# Editing a minibinder against regulator of G-protein signaling 4-like

The target is regulator of G-protein signaling 4-like, from Gnathostomata.

Target sequence: MLLHPYGQRAFRAFLESEFSEENLDFWMACEDYRKLRGCDKLQDNARKIYDQYVTIQAPKEVNLDSQTRDVTNRNILLPTRSCFEQAQRRIFGLMEKDSYPRFLRSPVYQALVQPNGQDPNGAM

Starting binder: DEEEDEEEEDERRKELLKAMFPHLKKLRKNVKKNGITEKQAEGLAIFLFFFLFLMREVKDPEFKKEYEKLADEIDELFEEFEKKQ

Predicted complex (target, then binder):
């Protein structure tokens, strides 16, 4: 383990403010899928994830490149535990490249790391 | 090849984690001394979550070992804060 539940909820709220919370939700769903016990659960759970996040105009569609979408479309025909591995890595990369830098520029982060004493126009 | 991109991703993650480390050290000292305000708790939670999130994907086990203890210490402080609510 793992990811602290409080941190997960806080990060998700940040992503909601940027209209990208589906990226974390997808990543977490894929992680849960990968850890499923029992092969009889893979097909139903893979279809739920695919329908929610991957199919064109899904309710929480994530931004996959065409190659990743093609791989995932083939994998869903007979899903294994690695069915979403490439898509999951793609979406992690989007959060790393887009969401994390925006967090570093956010007022929430700046208040956390910026002491009060350095105003650029400042008052001494 | 796709494998080349993964090695560059790992180096980028390690660079991000190295950049985060001084801030984590400073935050840990401040939290131990002053506690966490509600405003700080949200930002710290996101920052720590991202730190752990990136650490999870790093391939280099020696790098992970070096930074994981600090993240665990901060996570323990969060658990204490959560209990006081």
């Amino acid at each position: 383990m793992l990811l602290h539940p409080y941190g997960q909820r806080a990060f998700r709220a940040f992503l909601e403010s940027e209209f990208s919370e589906e990226n974390l939700d997808f990543w977490m769903a894929c992680e849960d899928y990968r850890k499923l016990r029992g092969c009889d659960k893979l097909q139903d759970n893979a279809r739920k994830i695919y329908d929610q996040y991957v199919t064109i105009q899904a309710p929480k569609e994530v931004n996959l490149d065409s190659q990743t979408r093609d791989v995932t479309n083939r994998n869903i025909l007979l899903p294994t535990r690695s069915c979403f591995e490439q898509a999951q890595r793609r979406i992690f990369g989007l959060m790393e490249k887009d969401s994390y830098p925006r967090f570093l520029r956010s007022p929430v982060y700046q208040a956390l790391v910026q002491p009060n004493g350095q105003d650029p126009n400042g008052a001494m | 090849d796709e494998e080349e991109d993964e090695e560059e991703e790992d180096e980028r993650r390690k660079e991000l984690l190295k950049a985060m480390f001084p801030h984590l050290k400073k935050l840990r000292k401040n939290v131990k001394k002053n506690g966490i305000t509600e405003k700080q708790a949200e930002g710290l939670a996101i920052f720590l979550f991202f730190f752990l999130f990136l650490m999870r994907e790093v391939k280099d086990p020696e790098f992970k070992k070096e930074y994981e203890k600090l993240a665990d210490e901060i996570d323990e402080l969060f658990e204490e804060f959560e209990k006081k609510q």

All structures and binding effects here are computed predictions, not measurements.

## Candidate 1

If we introduce F to L at position 78, in binder helix 3, we see looser predicted binding. F78 rests against target Y6, which leucine only grazes. Binder E42 gains a backbone hydrogen bond to Y6, but this apparently does not replace the ring contact.

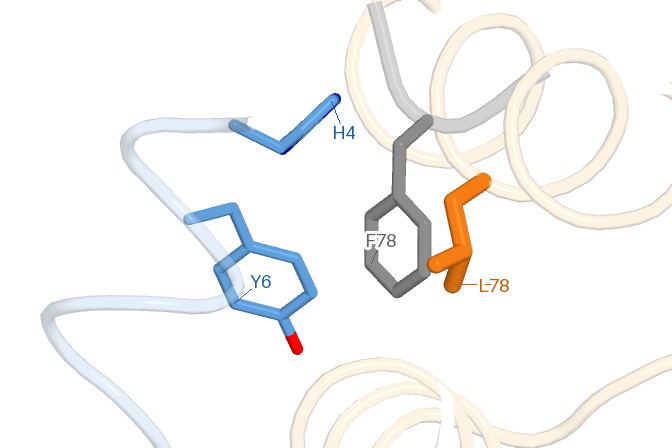
F to L at position 78 beside target H4 and Y6, with the old side chain gray, the new one orange and target residues blue. Throughout, dashed lines are the polar contacts of just the one model drawn; the discussion ignores those that don't recur across predictions.

## Candidate 2

With K to R at position 39, F to N at 47 and E to D at 57, all in helix 2, predicted affinity is far below the baseline's. No reliable pose emerges, so the new contacts are unknown. Removing the F47 ring from target F103 and Y109 is a plausible cause, though E57 also touches target F92, and K39 brushes A111.

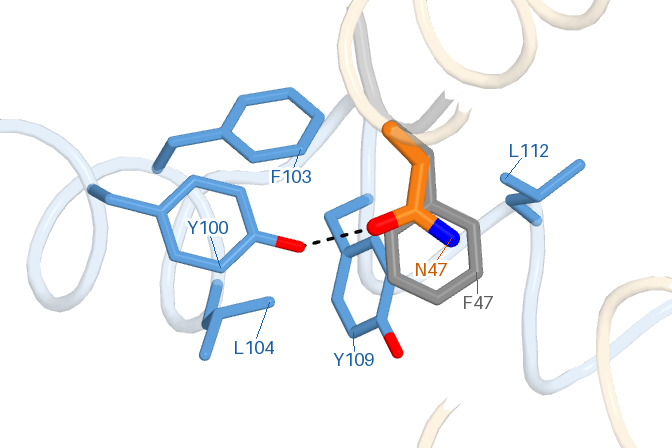
F to N at position 47, with target Y100, F103, L104, Y109 and L112.

## Candidate 3

Together, R to N at position 13, H to Y at 23 and R to E at 56 push predicted binding sharply downward. The binder's placement is again uncertain. In the baseline, R13 in helix 1 pairs with target E96 and R56 in helix 2 with target E31, while H23 hardly reaches target Y109. Removing both positive partners may explain the drop.

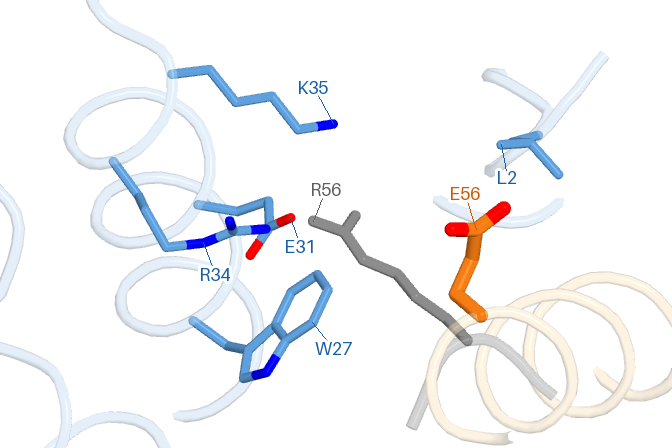
R to E at position 56, with target L2, W27, E31, R34 and K35.

## Candidate 4

The variant with F to Y at position 47, V to I at 58 and F to E at 78 is predicted to bind more avidly, and becomes the baseline. Y47 keeps the aromatic contact with target F103 and Y109, while loop position 58 makes no lasting contact either way. E78 leaves target Y6, but binder F81 now meets Y6 and H4, and binder Y67 meets M1. No single edit can be credited.

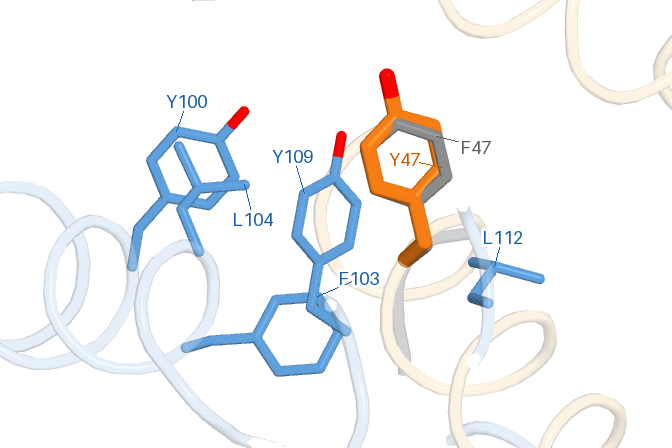
F to Y at position 47, with target Y100, F103, L104, Y109 and L112.

## Candidate 5

Introducing F to M at position 53 gives tighter predicted binding, and the edit is kept. This helix 2 residue retains target W27, F92 and M95 and adds F11 and L24. Flexible methionine probably fits this hydrophobic pocket better than a rigid ring. Elsewhere, binder K39 gains target P107 and V108, while binder M20 loses Y100.

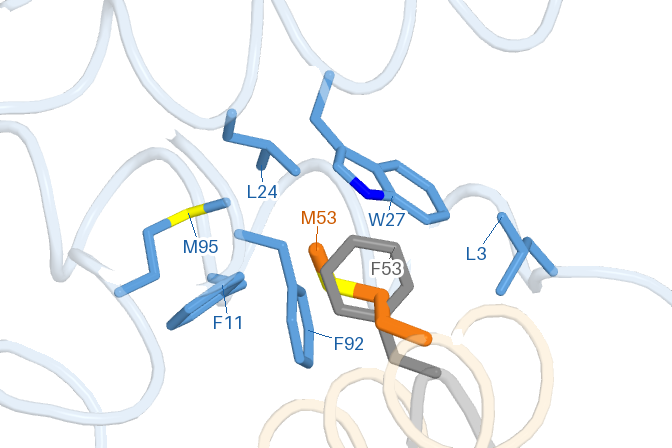
F to M at position 53, with target L3, F11, L24, W27, F92 and M95.

## Candidate 6

After H to D at position 23, A to G at 45 and F to V at 49, modelled affinity is much lower than the baseline's. D23 loses the histidine's hydrogen bond to target Y109, and G45 loses target Y6. In helix 2, F49 spans target L3, G7, Q8, F11 and L24, but the shorter valine misses Q8 and L24. All three losses may contribute.

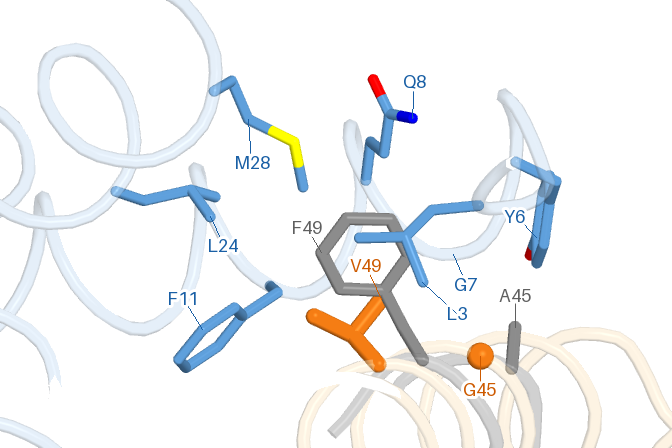
F to V at position 49 and A to G at 45, with target L3, Y6, G7, Q8, F11, L24 and M28.

## Candidate 7

The combination of R to K at position 12, T to S at 37 and F to L at 50 drives predicted binding steeply downward. Positions 12 and 37 have no stable target contact before or after, so suspicion falls on position 50 in helix 2. Leucine holds target F11 and Y100 and adds F103, but gives up F92 and E96. A broad ring may be needed to span this surface.

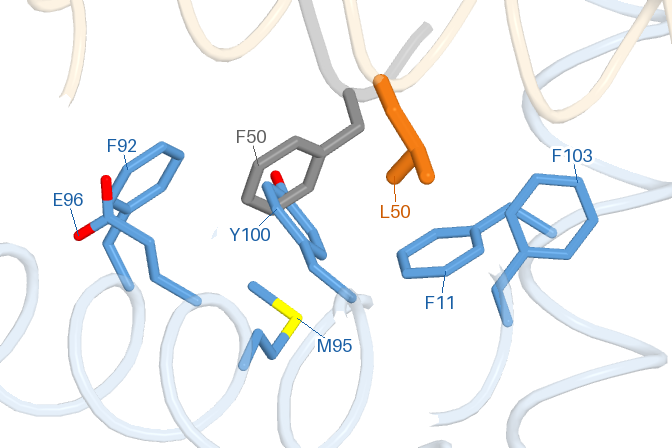
F to L at position 50, with target F11, F92, M95, E96, Y100 and F103.

## Candidate 8

The variant with only A to G at position 45 is expected to bind less avidly than the baseline. Alanine's methyl group lies against target Y6, whereas glycine merely skims Y6 and G7. That small lost contact, perhaps with glycine's weaker preference for helices, could account for the cost in this setting.

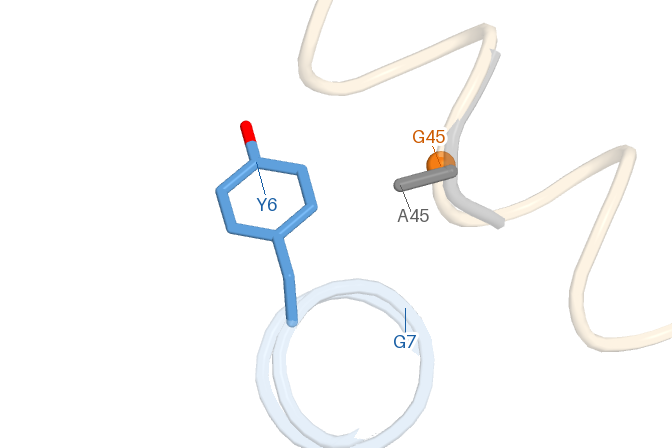
A to G at position 45, with target Y6 and G7.

## Candidate 9

If we make Q to E at position 40, G to A at 43 and A to I at 71, we see much looser predicted binding. Q40, in helix 2, hydrogen-bonds to target N116 and the A111 backbone. Glutamate lacks the amide donor and keeps only a contact with L112. A43 presses against target V108 and L112 and may crowd this corner, since binder K39 loses its contacts there. I71, in helix 3, stays clear of the target.

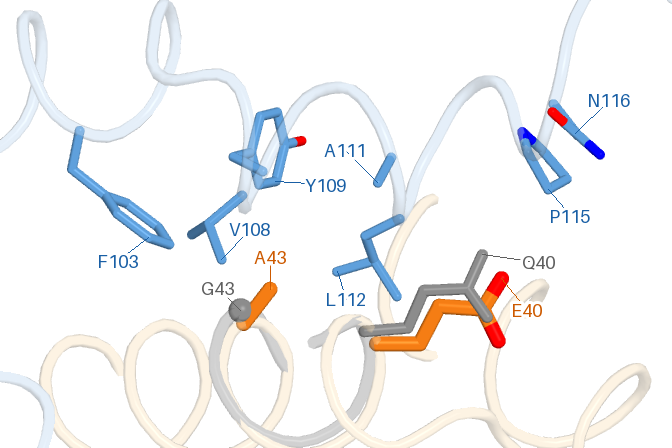
Q to E at position 40 and G to A at 43, with target F103, V108, Y109, A111, L112, P115 and N116.

## Candidate 10

With E to K at position 15, L to Q at 52 and E to L at 78, predicted affinity is higher, and all three edits enter the baseline. Q52, in helix 2, keeps target M1 and L3 and adds a hydrogen bond to the L2 backbone, as an amide can and leucine cannot. L78 moves from target H4 to Y6, binder E82 gains a salt bridge to target R9, and K15 makes no steady contact. Leucine at 78 scored poorly in candidate 1, so its value may depend on context, or the other edits may carry it.

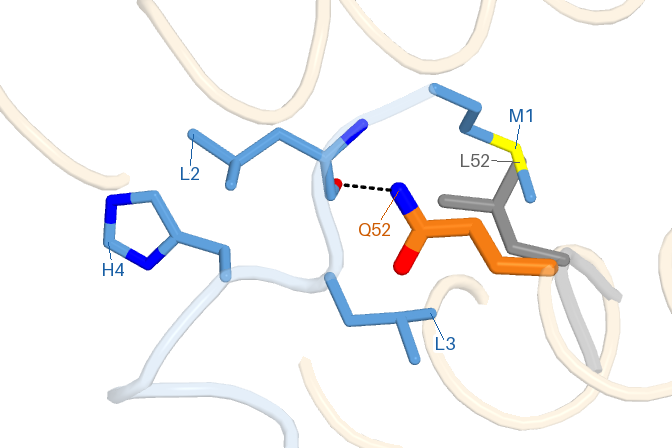
L to Q at position 52, with target M1, L2, L3 and H4.

## Candidate 11

On its own, E to M at position 57 leaves predicted binding about where it is, so the baseline stands. Methionine keeps target F92 and trades hydrogen bonds with W27 and R89 for nonpolar contact with W27. The exchange appears roughly even.

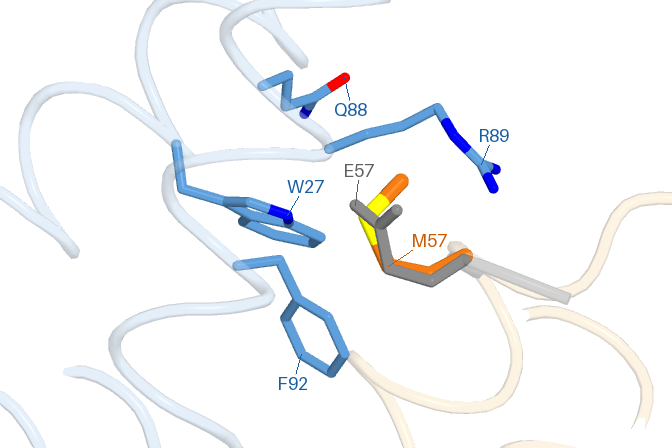
E to M at position 57, with target W27, Q88, R89 and F92.

## Candidate 12

The variant with E to D at position 79 is predicted to bind about as well as the baseline, and is not kept. Both helix 3 residues touch target H4, and aspartate adds a hydrogen bond to it. Such a bond may be worth little where water competes for it.

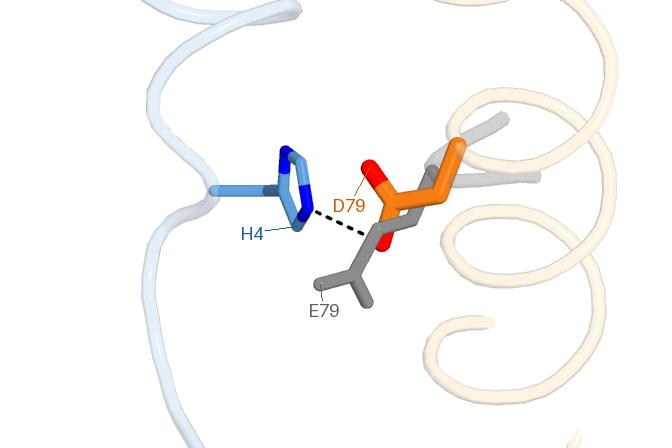
E to D at position 79, with target H4.

## Candidate 13

Introducing K to I at position 39 gives steady predicted binding, and the baseline is unchanged. Isoleucine keeps target V108 and A111 but loses P107. Lysine's carbon chain seems to serve this nonpolar patch equally well.

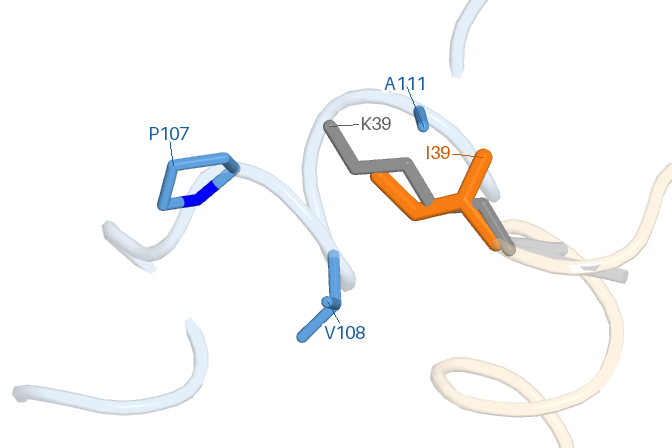
K to I at position 39, with target P107, V108 and A111.

## Candidate 14

After A to G at position 45, I to A at 46 and F to Q at 49, computed affinity is far below the baseline's. G45 slips off target Y6, A46 keeps F103 but loses A10 and F11, and polar Q49 only brushes the pocket that phenylalanine fills. The binder shifts, and its E6 loses a salt bridge to target R89. Stripping hydrophobic bulk from the middle of helix 2 probably unseats it.

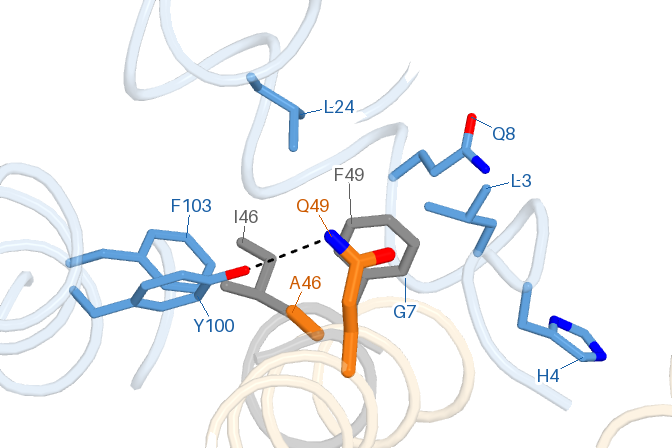
F to Q at position 49 and I to A at 46, with target L3, H4, G7, Q8, Y100, L24 and F103.

## Candidate 15

Together, E to L at position 42, I to A at 46 and D to S at 75 barely move predicted binding, and none is kept. L42 extends the helix 2 contact from target V108 to Y6 and A10, while S75 in helix 3 still touches H4. Here A46 retains target A10, F11 and F103, so alanine can be tolerated, perhaps because F49 remains and L42 compensates.

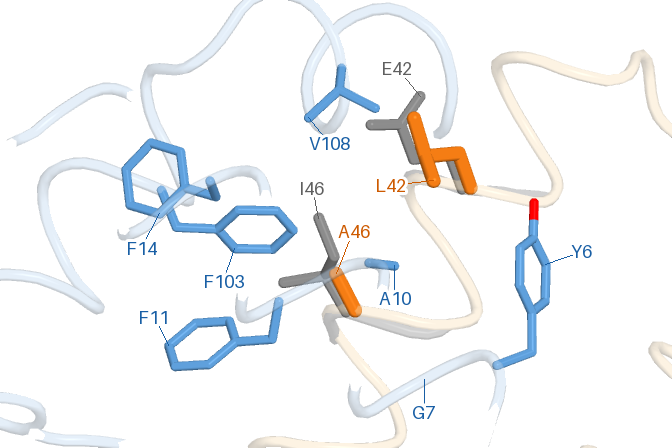
I to A at position 46 and E to L at 42, with target Y6, G7, A10, F11, F14, F103 and V108.

## Candidate 16

The variant with A to G at position 45, E to M at 57 and D to S at 75 is expected to bind about as avidly as the baseline, which stays. G45 again loosens its hold on target Y6, M57 lies against W27 and F92, and S75 adds a backbone hydrogen bond with H4. Binder A41 now reaches Y6, which may offset the glycine penalty of candidate 8.

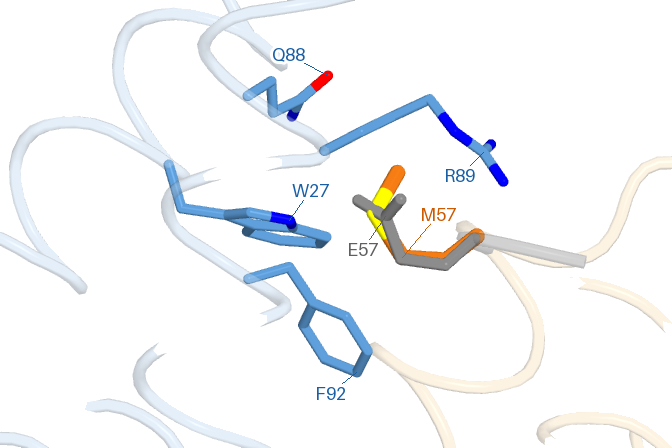
E to M at position 57, with target W27, Q88, R89 and F92.

## Candidate 17

If we introduce L to R at position 44, A to D at 45 and E to L at 82, we see far looser predicted binding. No trustworthy pose results. The edits put charges where L44 meets target L112 and A45 meets Y6, and remove the acid that pairs with target R9. Burying those charges is a plausible cause, but is not isolated.

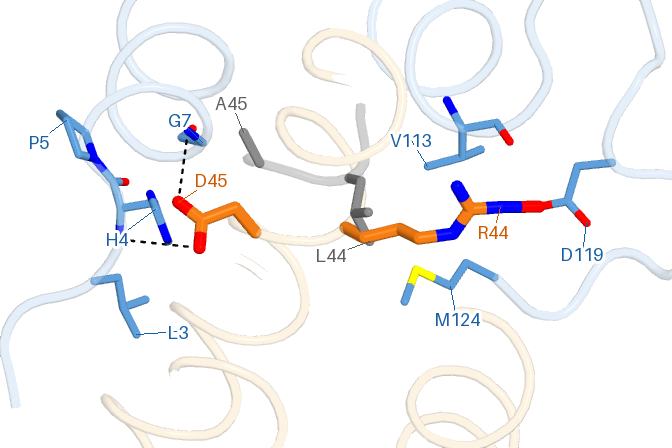
A to D at position 45 and L to R at 44, with target L3, H4, P5, G7, V113, D119 and M124.

## Candidate 18

With E to Y at position 42, F to N at 50 and R to W at 56, predicted affinity is much lower than the baseline's. Y42 gains hydrogen bonds to the backbone of target A10 and F14, but N50 loses target F92 and E96, much as leucine does in candidate 7. W56 keeps target W27 and replaces the E31 salt bridge with a hydrogen bond. The lost ring and charge probably outweigh the gains.

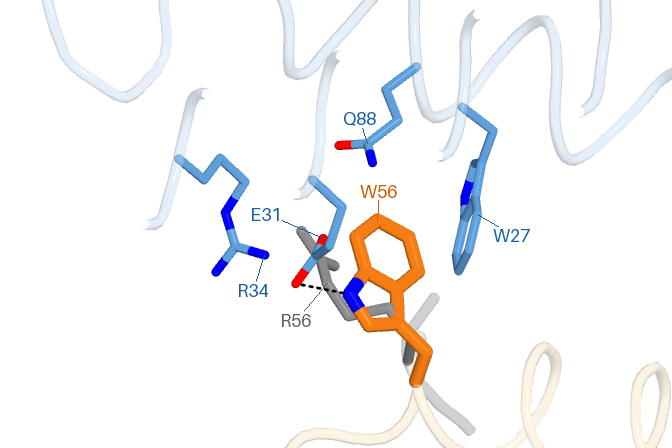
R to W at position 56, with target W27, E31, R34 and Q88.

## Candidate 19

By itself, L to F at position 48 has little effect on predicted binding and is not adopted. The larger helix 2 side chain reaches target H4, where leucine has no steady contact. As in candidate 12, extra contact with H4 seems to add little.

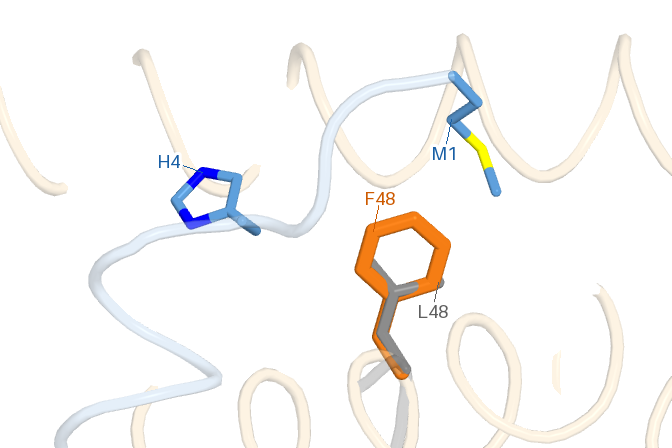
L to F at position 48, with target M1 and H4.

## The resulting design

The best design is candidate 10, which is predicted to bind far better than the start and has a confidently modelled interface. Its net edits are E to K at position 15, F to Y at 47, L to Q at 52, F to M at 53, V to I at 58 and F to L at 78.

Final binder: DEEEDEEEEDERRKKLLKAMFPHLKKLRKNVKKNGITEKQAEGLAIYLFFFQMLMREIKDPEFKKEYEKLADEIDELLEEFEKKQ

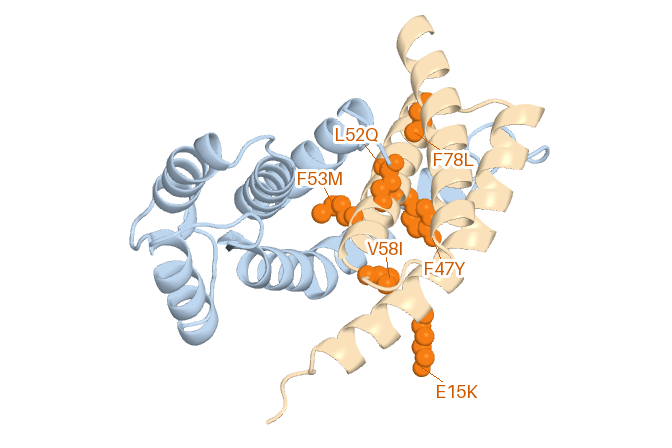
The final complex, with the target pale blue, the binder pale orange and side chains that differ from the start as orange spheres.

## What this target wants

The predictions favor a hydrophobic face on binder helix 2. Its center has aromatic rings at 47 against target F103 and Y109, at 49 against L3, F11 and L24, and at 50 against F92 and Y100. Flexible methionine at 53, reaching from target F11 to W27 and M95, is the only gain traced to a single edit. Nonpolar L44, A45 and I46 complete the face.

Around it, the predictions favor amides at binder 40 and 52 that bond to the target backbone, arginines at 13 and 56 for target E96 and E31, and acids facing target R89 and R9. Binder positions 39, 48, 57 and 79 tolerate the substitutions tested.

The changes to avoid are smaller or polar replacements for the three rings, charges at 44 and 45, and loss of the arginine salt bridges, although this evidence comes from combined edits. Glycine at 45 is risky unless neighboring contacts make up for it.